# Editing a minibinder against an ABM domain-containing protein

The target was an ABM domain-containing protein from Hymenobacter metallicola.

Target sequence: MDSSHVQVARVVVNATKLDQYRAALKEQVETSMRIEPGVLLLYAVADKKNLTHITLMERYASEAARQAHMKAPHFLKYRATVKEMVQSVVLVETTPIVLEAKPQRSGKF

Starting binder sequence: SEEERRRAMLERQLKTLKEVLEILLKRPARGLNLPSDDRFDMNDDEFIEYVIEKIEKVEEKLQ

All structures and binding outcomes described here were computed predictions, and none was measured in the laboratory.

## Q13N/L17E/L24F

Under Q13N/L17E/L24F, the predicted affinity fell sharply. In the starting binder's first helix, Q13 and L17 rested on target P73, and L24 on target A80. The edited binder could not be placed reliably. A charge beside the nonpolar proline or a bulky ring against the alanine may have been responsible, but the effects could not be separated.

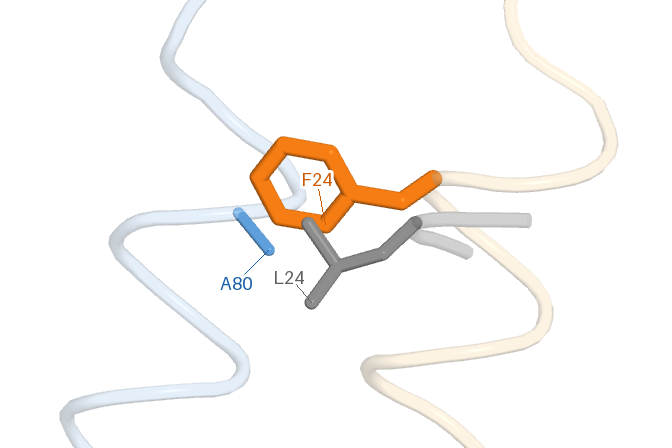
L24F beside target A80, with the old side chain in gray, the new one in orange and the target in blue. Throughout, dashed lines are the polar contacts of just the one model drawn; the discussion ignores those that don't recur across predictions.

## L17M/L24W/Y50W

L17M/L24W/Y50W was predicted to be highly detrimental to binding relative to the starting design. Binder L17 and L24 had met target P73 and A80, while Y50, in the second helix, lay against target L76. No dependable binding arrangement emerged, perhaps because the large tryptophans could not fit where the helices approached the target.

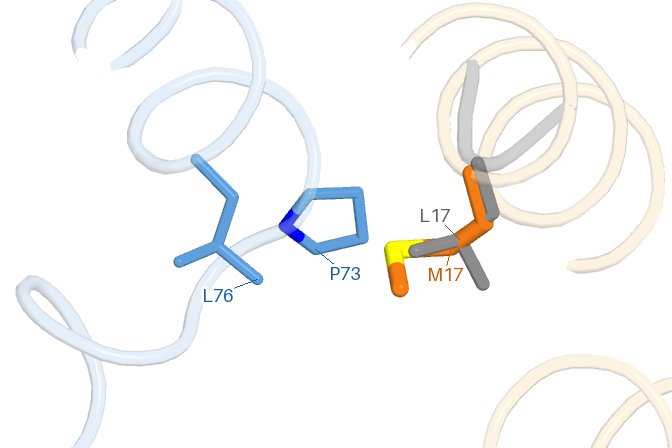
L17M with target P73 and L76.

## L17F/R27E/F40Y

When the binder took on L17F/R27E/F40Y, the computed result was a loss of binding. F17 reached target L76 as well as P73, and R27E removed a positive charge near target K83 without forming a lasting contact. In the binder's loop, Y40 met target V89, whereas F40 had met R79. Binder M42 gained a backbone hydrogen bond to target R79, but binder K54 lost its hold on target K71 and L76, which may have outweighed the gains.

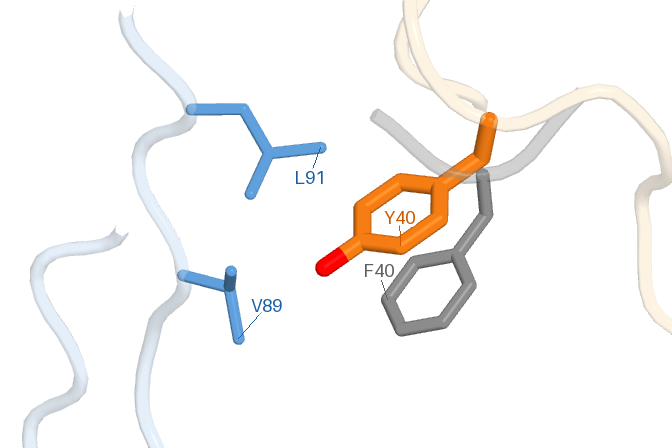
F40Y with target V89 and L91, the old binder superimposed on the new pose.

## F40H/D41E/K54Y

Under F40H/D41E/K54Y, the modelled affinity moved upward, and this became the best design so far. Like the lysine before it, Y54 in the second helix hydrogen-bonded to the backbone of target K71 and touched L76, but it also reached target P73. Tyrosine plausibly suited this site by combining a hydrogen-bond donor with a broad nonpolar face. Loop residues H40 and E41 held no steady contact, although their predecessors had touched target R79. The binder also shifted, so no single edit could be credited.

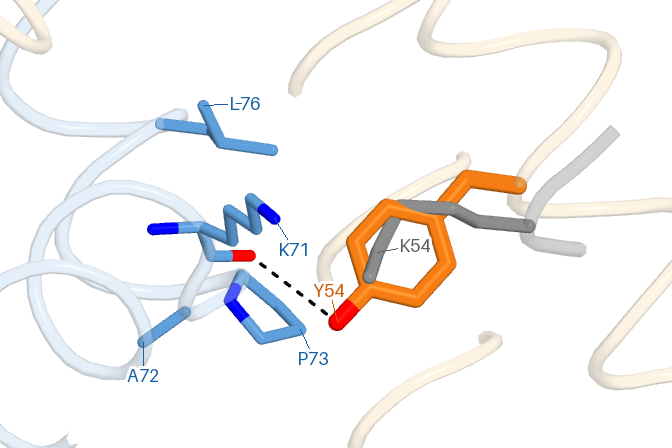
K54Y with target K71, A72, P73 and L76.

## V20E/N33I/D37N

Relative to the best design so far, V20E/N33I/D37N was expected to be severely detrimental to binding. Binder V20 had nestled against target L76 and K77. In the loop, N33 had hydrogen-bonded to target K83, and D37 had grazed target R66 and Q67. The new complex was too uncertain to interpret, although burying a carboxylate against leucine and removing a polar partner of lysine were both plausible costs.

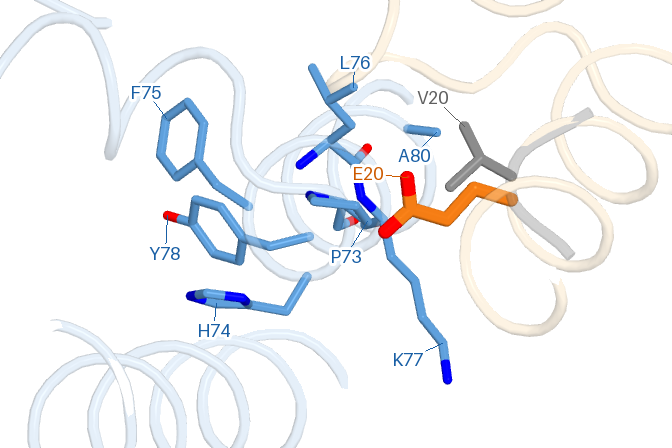
V20E superimposed on the earlier design's pose, with target residues including P73, L76, K77 and A80.

## Q13N/P28L

With Q13N/P28L, the result was a large improvement in predicted binding, and both edits were carried forward. The shorter N13 still rested on target P73. At the end of the first helix, P28 had brushed target E84, whereas L28 made no lasting contact.

The benefit therefore appeared to be indirect. As the binder shifted, its R30 formed a salt bridge with target E84, and its D38 settled against target L91 and hydrogen-bonded to that residue's backbone. Removing a rigid proline may have let the adjoining loop rearrange, but neither edit was tested alone.

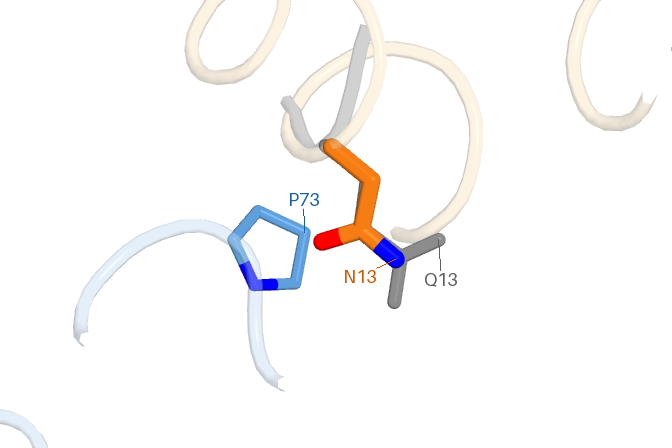
Q13N beside target P73.

## R27M/L34K/H40Q

Under R27M/L34K/H40Q, the computed affinity dropped steeply. In the best design so far, R27 hydrogen-bonded to the backbone of target A80 and formed a salt bridge with E84. Methionine could do neither and lay against target K83. Binder K34 lost the leucine's contacts with target K83 and E84, and Q40 lost the histidine's faint ones. The binder shifted, and its D38 and R39 gave up bonds to target L91 and E58, suggesting that the disturbance spread along the loop.

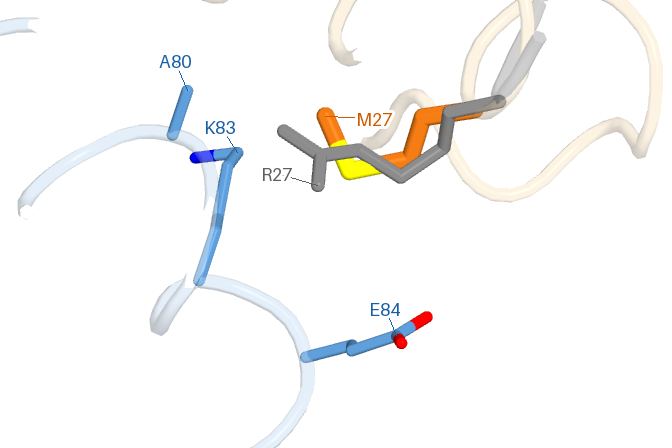
R27M with target A80, K83 and E84.

## L34E/Y54F

L34E/Y54F was predicted to be detrimental to binding. Binder L34 had lain against target K83 and E84, with a backbone hydrogen bond to K83. E34 kept none of this, possibly because it was too polar for that spot. F54 preserved the ring contacts with target P73 and L76 but lacked the hydroxyl that bonded to K71. Binder R27 and D38 also lost their hydrogen bonds to the target backbone.

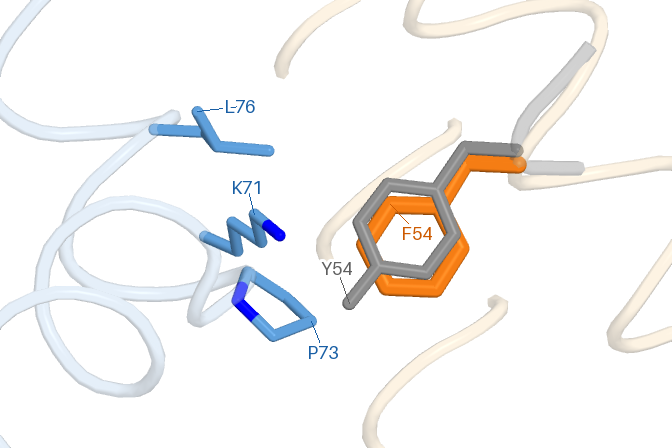
Y54F with target K71, P73 and L76.

## N13D/L17Y/V20L

Taking on N13D/L17Y/V20L brought a large loss of modelled binding. The edited first-helix residues kept their partners, with D13 and Y17 on target P73 and L20 on target L76 and K77, so local contacts did not explain the result. Farther away, binder D38 left target L91 and binder F47 left target A80. The larger side chains may have altered how the helix sat.

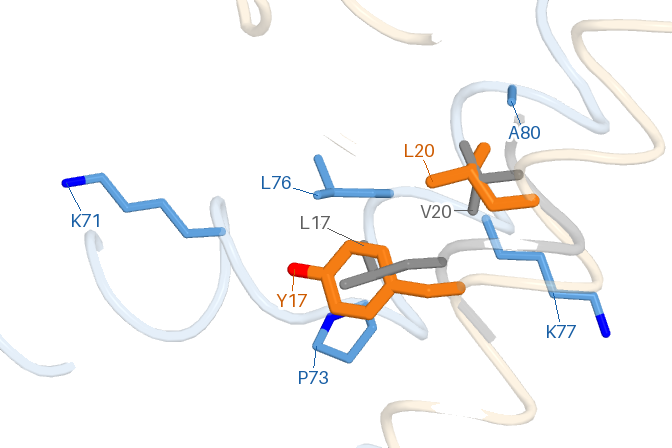
V20L and L17Y with target K71, P73, L76, K77 and A80.

## L17F/D38R/R39K

Under L17F/D38R/R39K, the predicted affinity moved far downward. D38R gave up the hydrogen bond to target L91 and put a positive charge near target R79, where repulsion was likely. Binder R39 had paired with target E58 and stretched across F75, R79 and L91, but K39 found no stable partner. Although F17 added contact with target L76, binder V20 and Y54 both lost theirs.

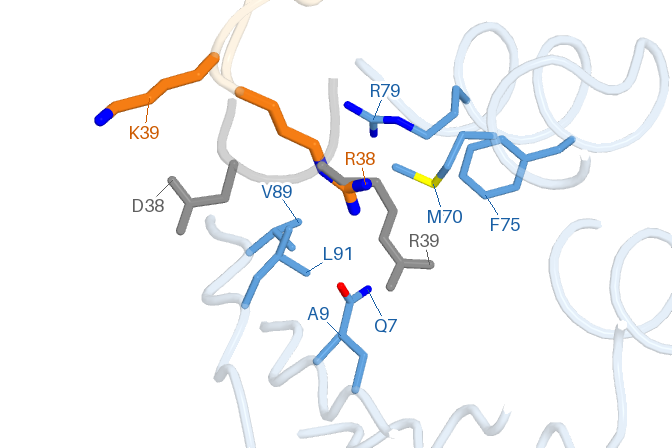
D38R and R39K with target residues including F75, R79, V89 and L91.

## L17K/Y50L/Y54M

L17K/Y50L/Y54M was expected to be very harmful to binding. Binder L17 had covered target P73, Y50 had skimmed target K71 and L76, and Y54 had engaged all of these. The design had no trustworthy placement. Introducing a charge while removing both aromatic rings probably left the target's nonpolar P73 and L76 poorly matched.

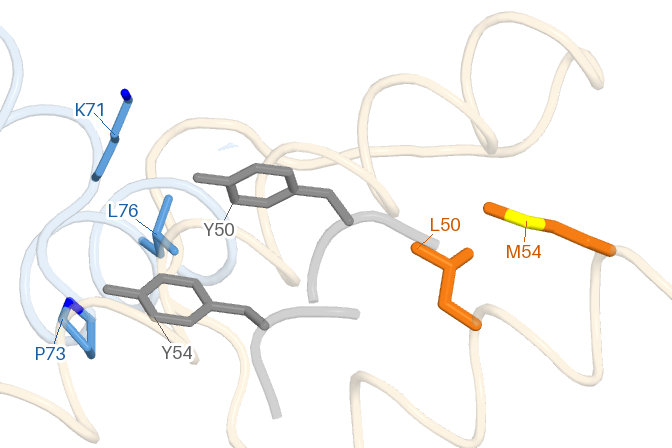
Y54M and Y50L superimposed on the earlier design's pose, with target K71, P73 and L76.

## E19Q/Y50R

When the binder took on E19Q/Y50R, it suffered a large loss of computed binding. E19Q neutralized the first-helix residue that had formed a salt bridge with target K77, and Y50R put a positive charge at a position near target K71. Both edits may have made the binder less suited to this lysine-bearing surface, although the new complex was too uncertain to show it.

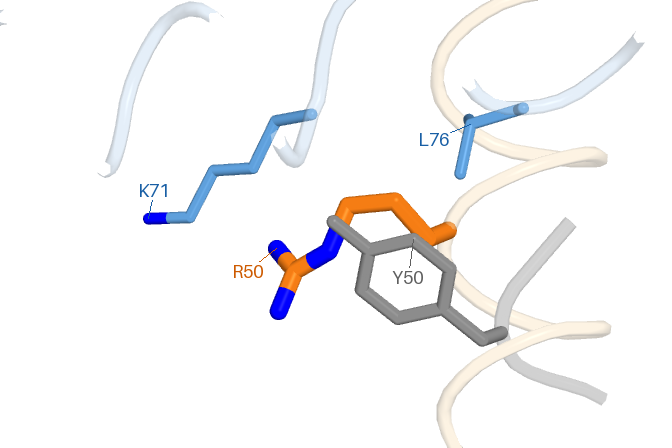
Y50R with target K71 and L76.

## L17M/R27K

Under L17M/R27K, the modelled affinity declined greatly. The edited residues gave little sign of why: M17 touched target L76 as well as P73, and K27 kept the arginine's bonds to target A80 and E84 while adding one to the backbone of T81. Elsewhere, binder R30 and L34 let go of target E84, and binder D38 lost its hydrogen bond to target L91. New links from the loop to target R79 apparently did not compensate.

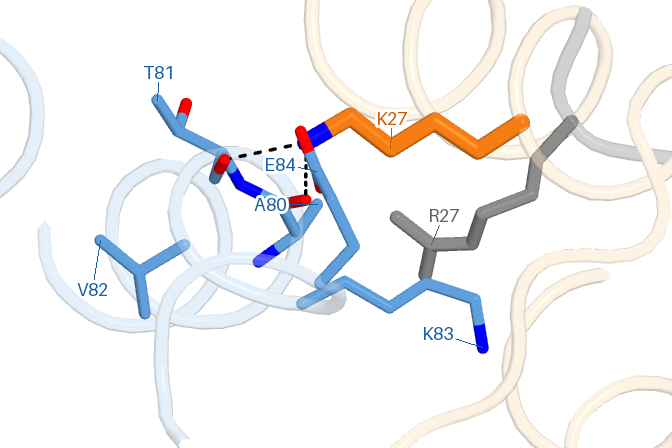
R27K with target A80 through E84.

## R27K/P35A

R27K/P35A was predicted to be strongly detrimental relative to the best design so far. K27 again bonded to target A80, T81 and E84, while the loop edit P35A removed a backbone hydrogen bond to target K83. Once more, binder R30 lost its salt bridge with target E84 and binder D38 its bond to target L91. The repetition suggested that arginine at position 27 supported a surrounding geometry that lysine did not, despite their equal charge.

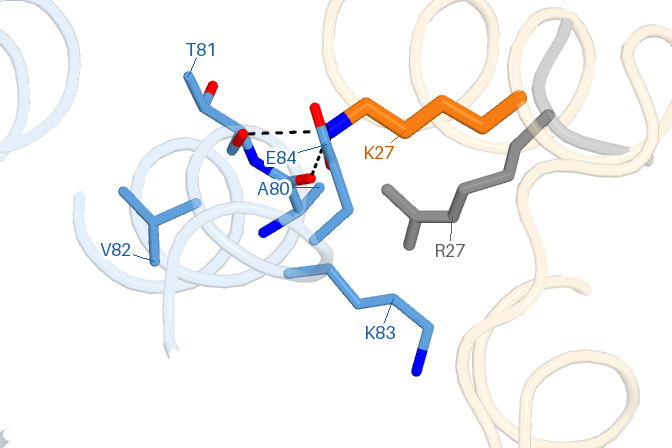
R27K beside target A80, T81, V82, K83 and E84.

## R39E/H40F/V58T

With R39E/H40F/V58T, the result was an improvement in predicted binding, giving a new best design so far. R39E exchanged a salt bridge with target E58 for one with target R79, and the glutamate lay against target F75 and V89, although the like charge of E58 was close. The restored F40 pressed on target L76 and R79, which histidine had only grazed, and binder D37 gained contact with target V89. Position 58 of the binder had no steady contact before or after. Surrounding target R79 with an acid and a nonpolar ring was a plausible source of the gain.

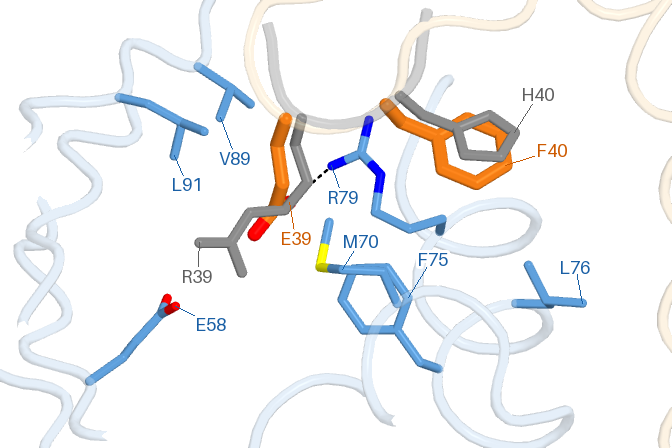
R39E and H40F with target residues including E58, F75, L76, R79 and V89.

## I23V/L34N

Under I23V/L34N, the computed affinity moved downward. The smaller V23 still met target A80. N34 hydrogen-bonded to the backbone of target K83 but lost the leucine's packing against K83 and E84, and binder R27 lost its bond to target A80. As with lysine and glutamate, a polar residue at position 34 seemed unable to replace the leucine's nonpolar surface.

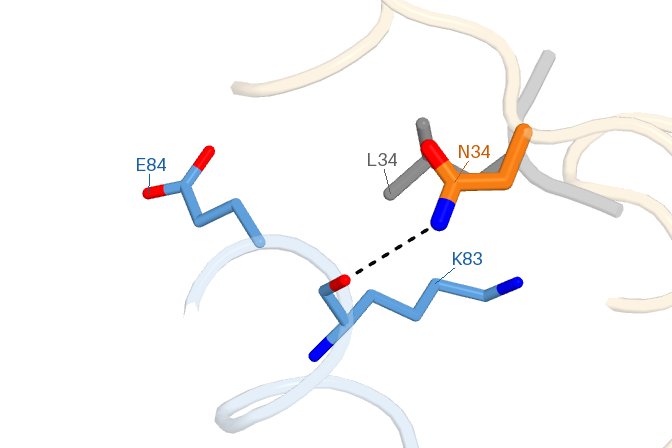
L34N with target K83 and E84.

## N13Q/E39F/Y54K

N13Q/E39F/Y54K was expected to weaken binding. Q13 stayed on target P73, whereas K54 lost that contact while retaining target K71 and L76. F39 spread over target F75, R79, V89 and L91 but could not form a salt bridge. Its ring may also have displaced its loop neighbours, since D37 left target V89 and D38 lost both its contact with target V90 and its hydrogen bond to L91.

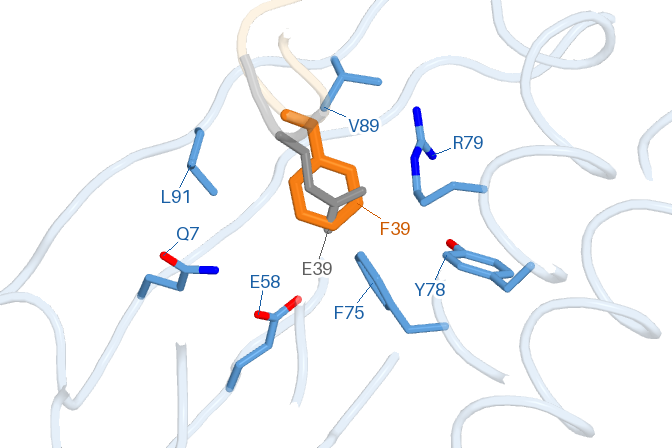
E39F with target residues including E58, F75, R79, V89 and L91.

## L34R/P35E/F40D

Taking on L34R/P35E/F40D led to a loss of modelled binding. None of the newly charged loop residues held a steady contact. The packing of L34 against target K83 and E84 disappeared, as did that of F40 against target L76 and R79, while P35 had offered little contact to lose. Binder D37 also lost its salt bridge with target R79. The charged side chains may have favored water over these surfaces.

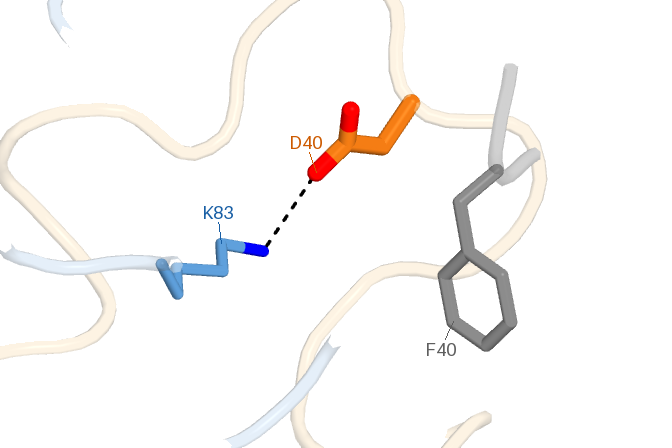
F40D with target K83, the old binder superimposed on the new pose.

## R27K/D37G/E39D

Under R27K/D37G/E39D, the predicted affinity fell markedly. Binder D37 and E39 had both formed salt bridges with target R79. G37 had no side chain to offer, and D39, which touched target V89 and L91, was perhaps too short to reach the arginine. K27 kept its bonds to target A80 and E84, but binder R30 again parted from E84, and binder L34 lost its hydrogen bond to target K83.

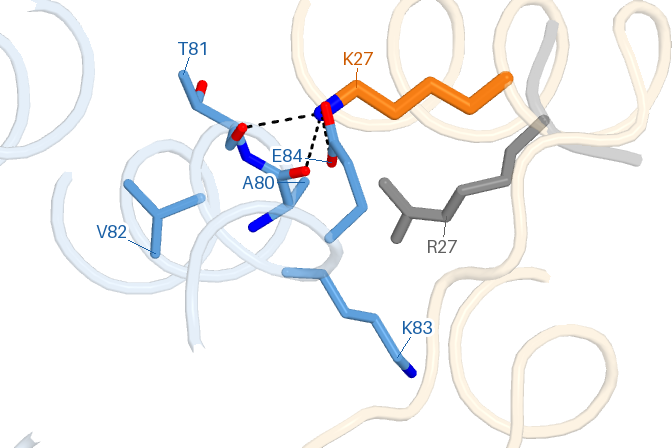
R27K with the target segment from A80 to E84.

## The final design and what the target wants

The best design overall came from the R39E/H40F/V58T step and was predicted to bind far better than the start, with a confidently modelled interface. It carried Q13N/P28L/R39E/D41E/K54Y/V58T, position 40 having returned to phenylalanine.

Final binder sequence: SEEERRRAMLERNLKTLKEVLEILLKRLARGLNLPSDDEFEMNDDEFIEYVIEYIEKTEEKLQ

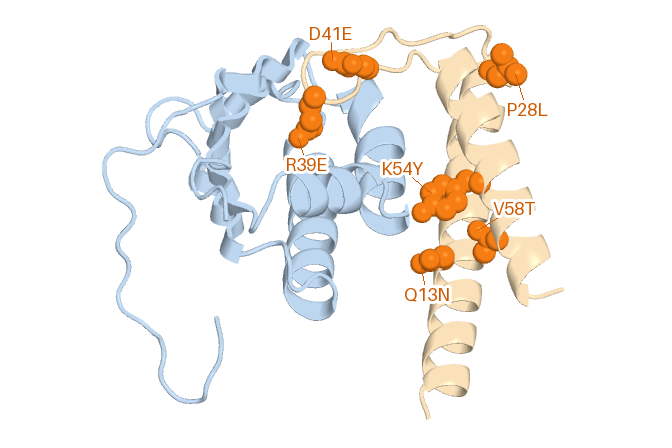
The final complex, with the target in pale blue, the binder in pale orange and side chains that differ from the start as orange spheres.

Because edits always came in groups, the preferences of individual positions remained inferences. Along target P73, L76, K77 and A80, the predictions favored modestly sized side chains on the binder's first helix: N13, T16 and the aliphatic L17, V20, I23 and L24. The second helix supplied aromatic F47, Y50 and Y54, the last also bonding to the backbone of target K71. Around this core they favored complementary charges, with binder E19 at target K77, D44 at target K83, and R27 and R30 at target E84.

In the binder's loop, the predictions favored nonpolar L34 and F40, acidic D37 and E39 around target R79, and D38 bonded to the backbone of target L91, a link that many weaker designs lost. They disfavored designs with extra bulk or charge at binder positions 17, 20 and 50, large rings at 24, replacements for arginine at 27, polar residues at 34, or a positive charge at 38.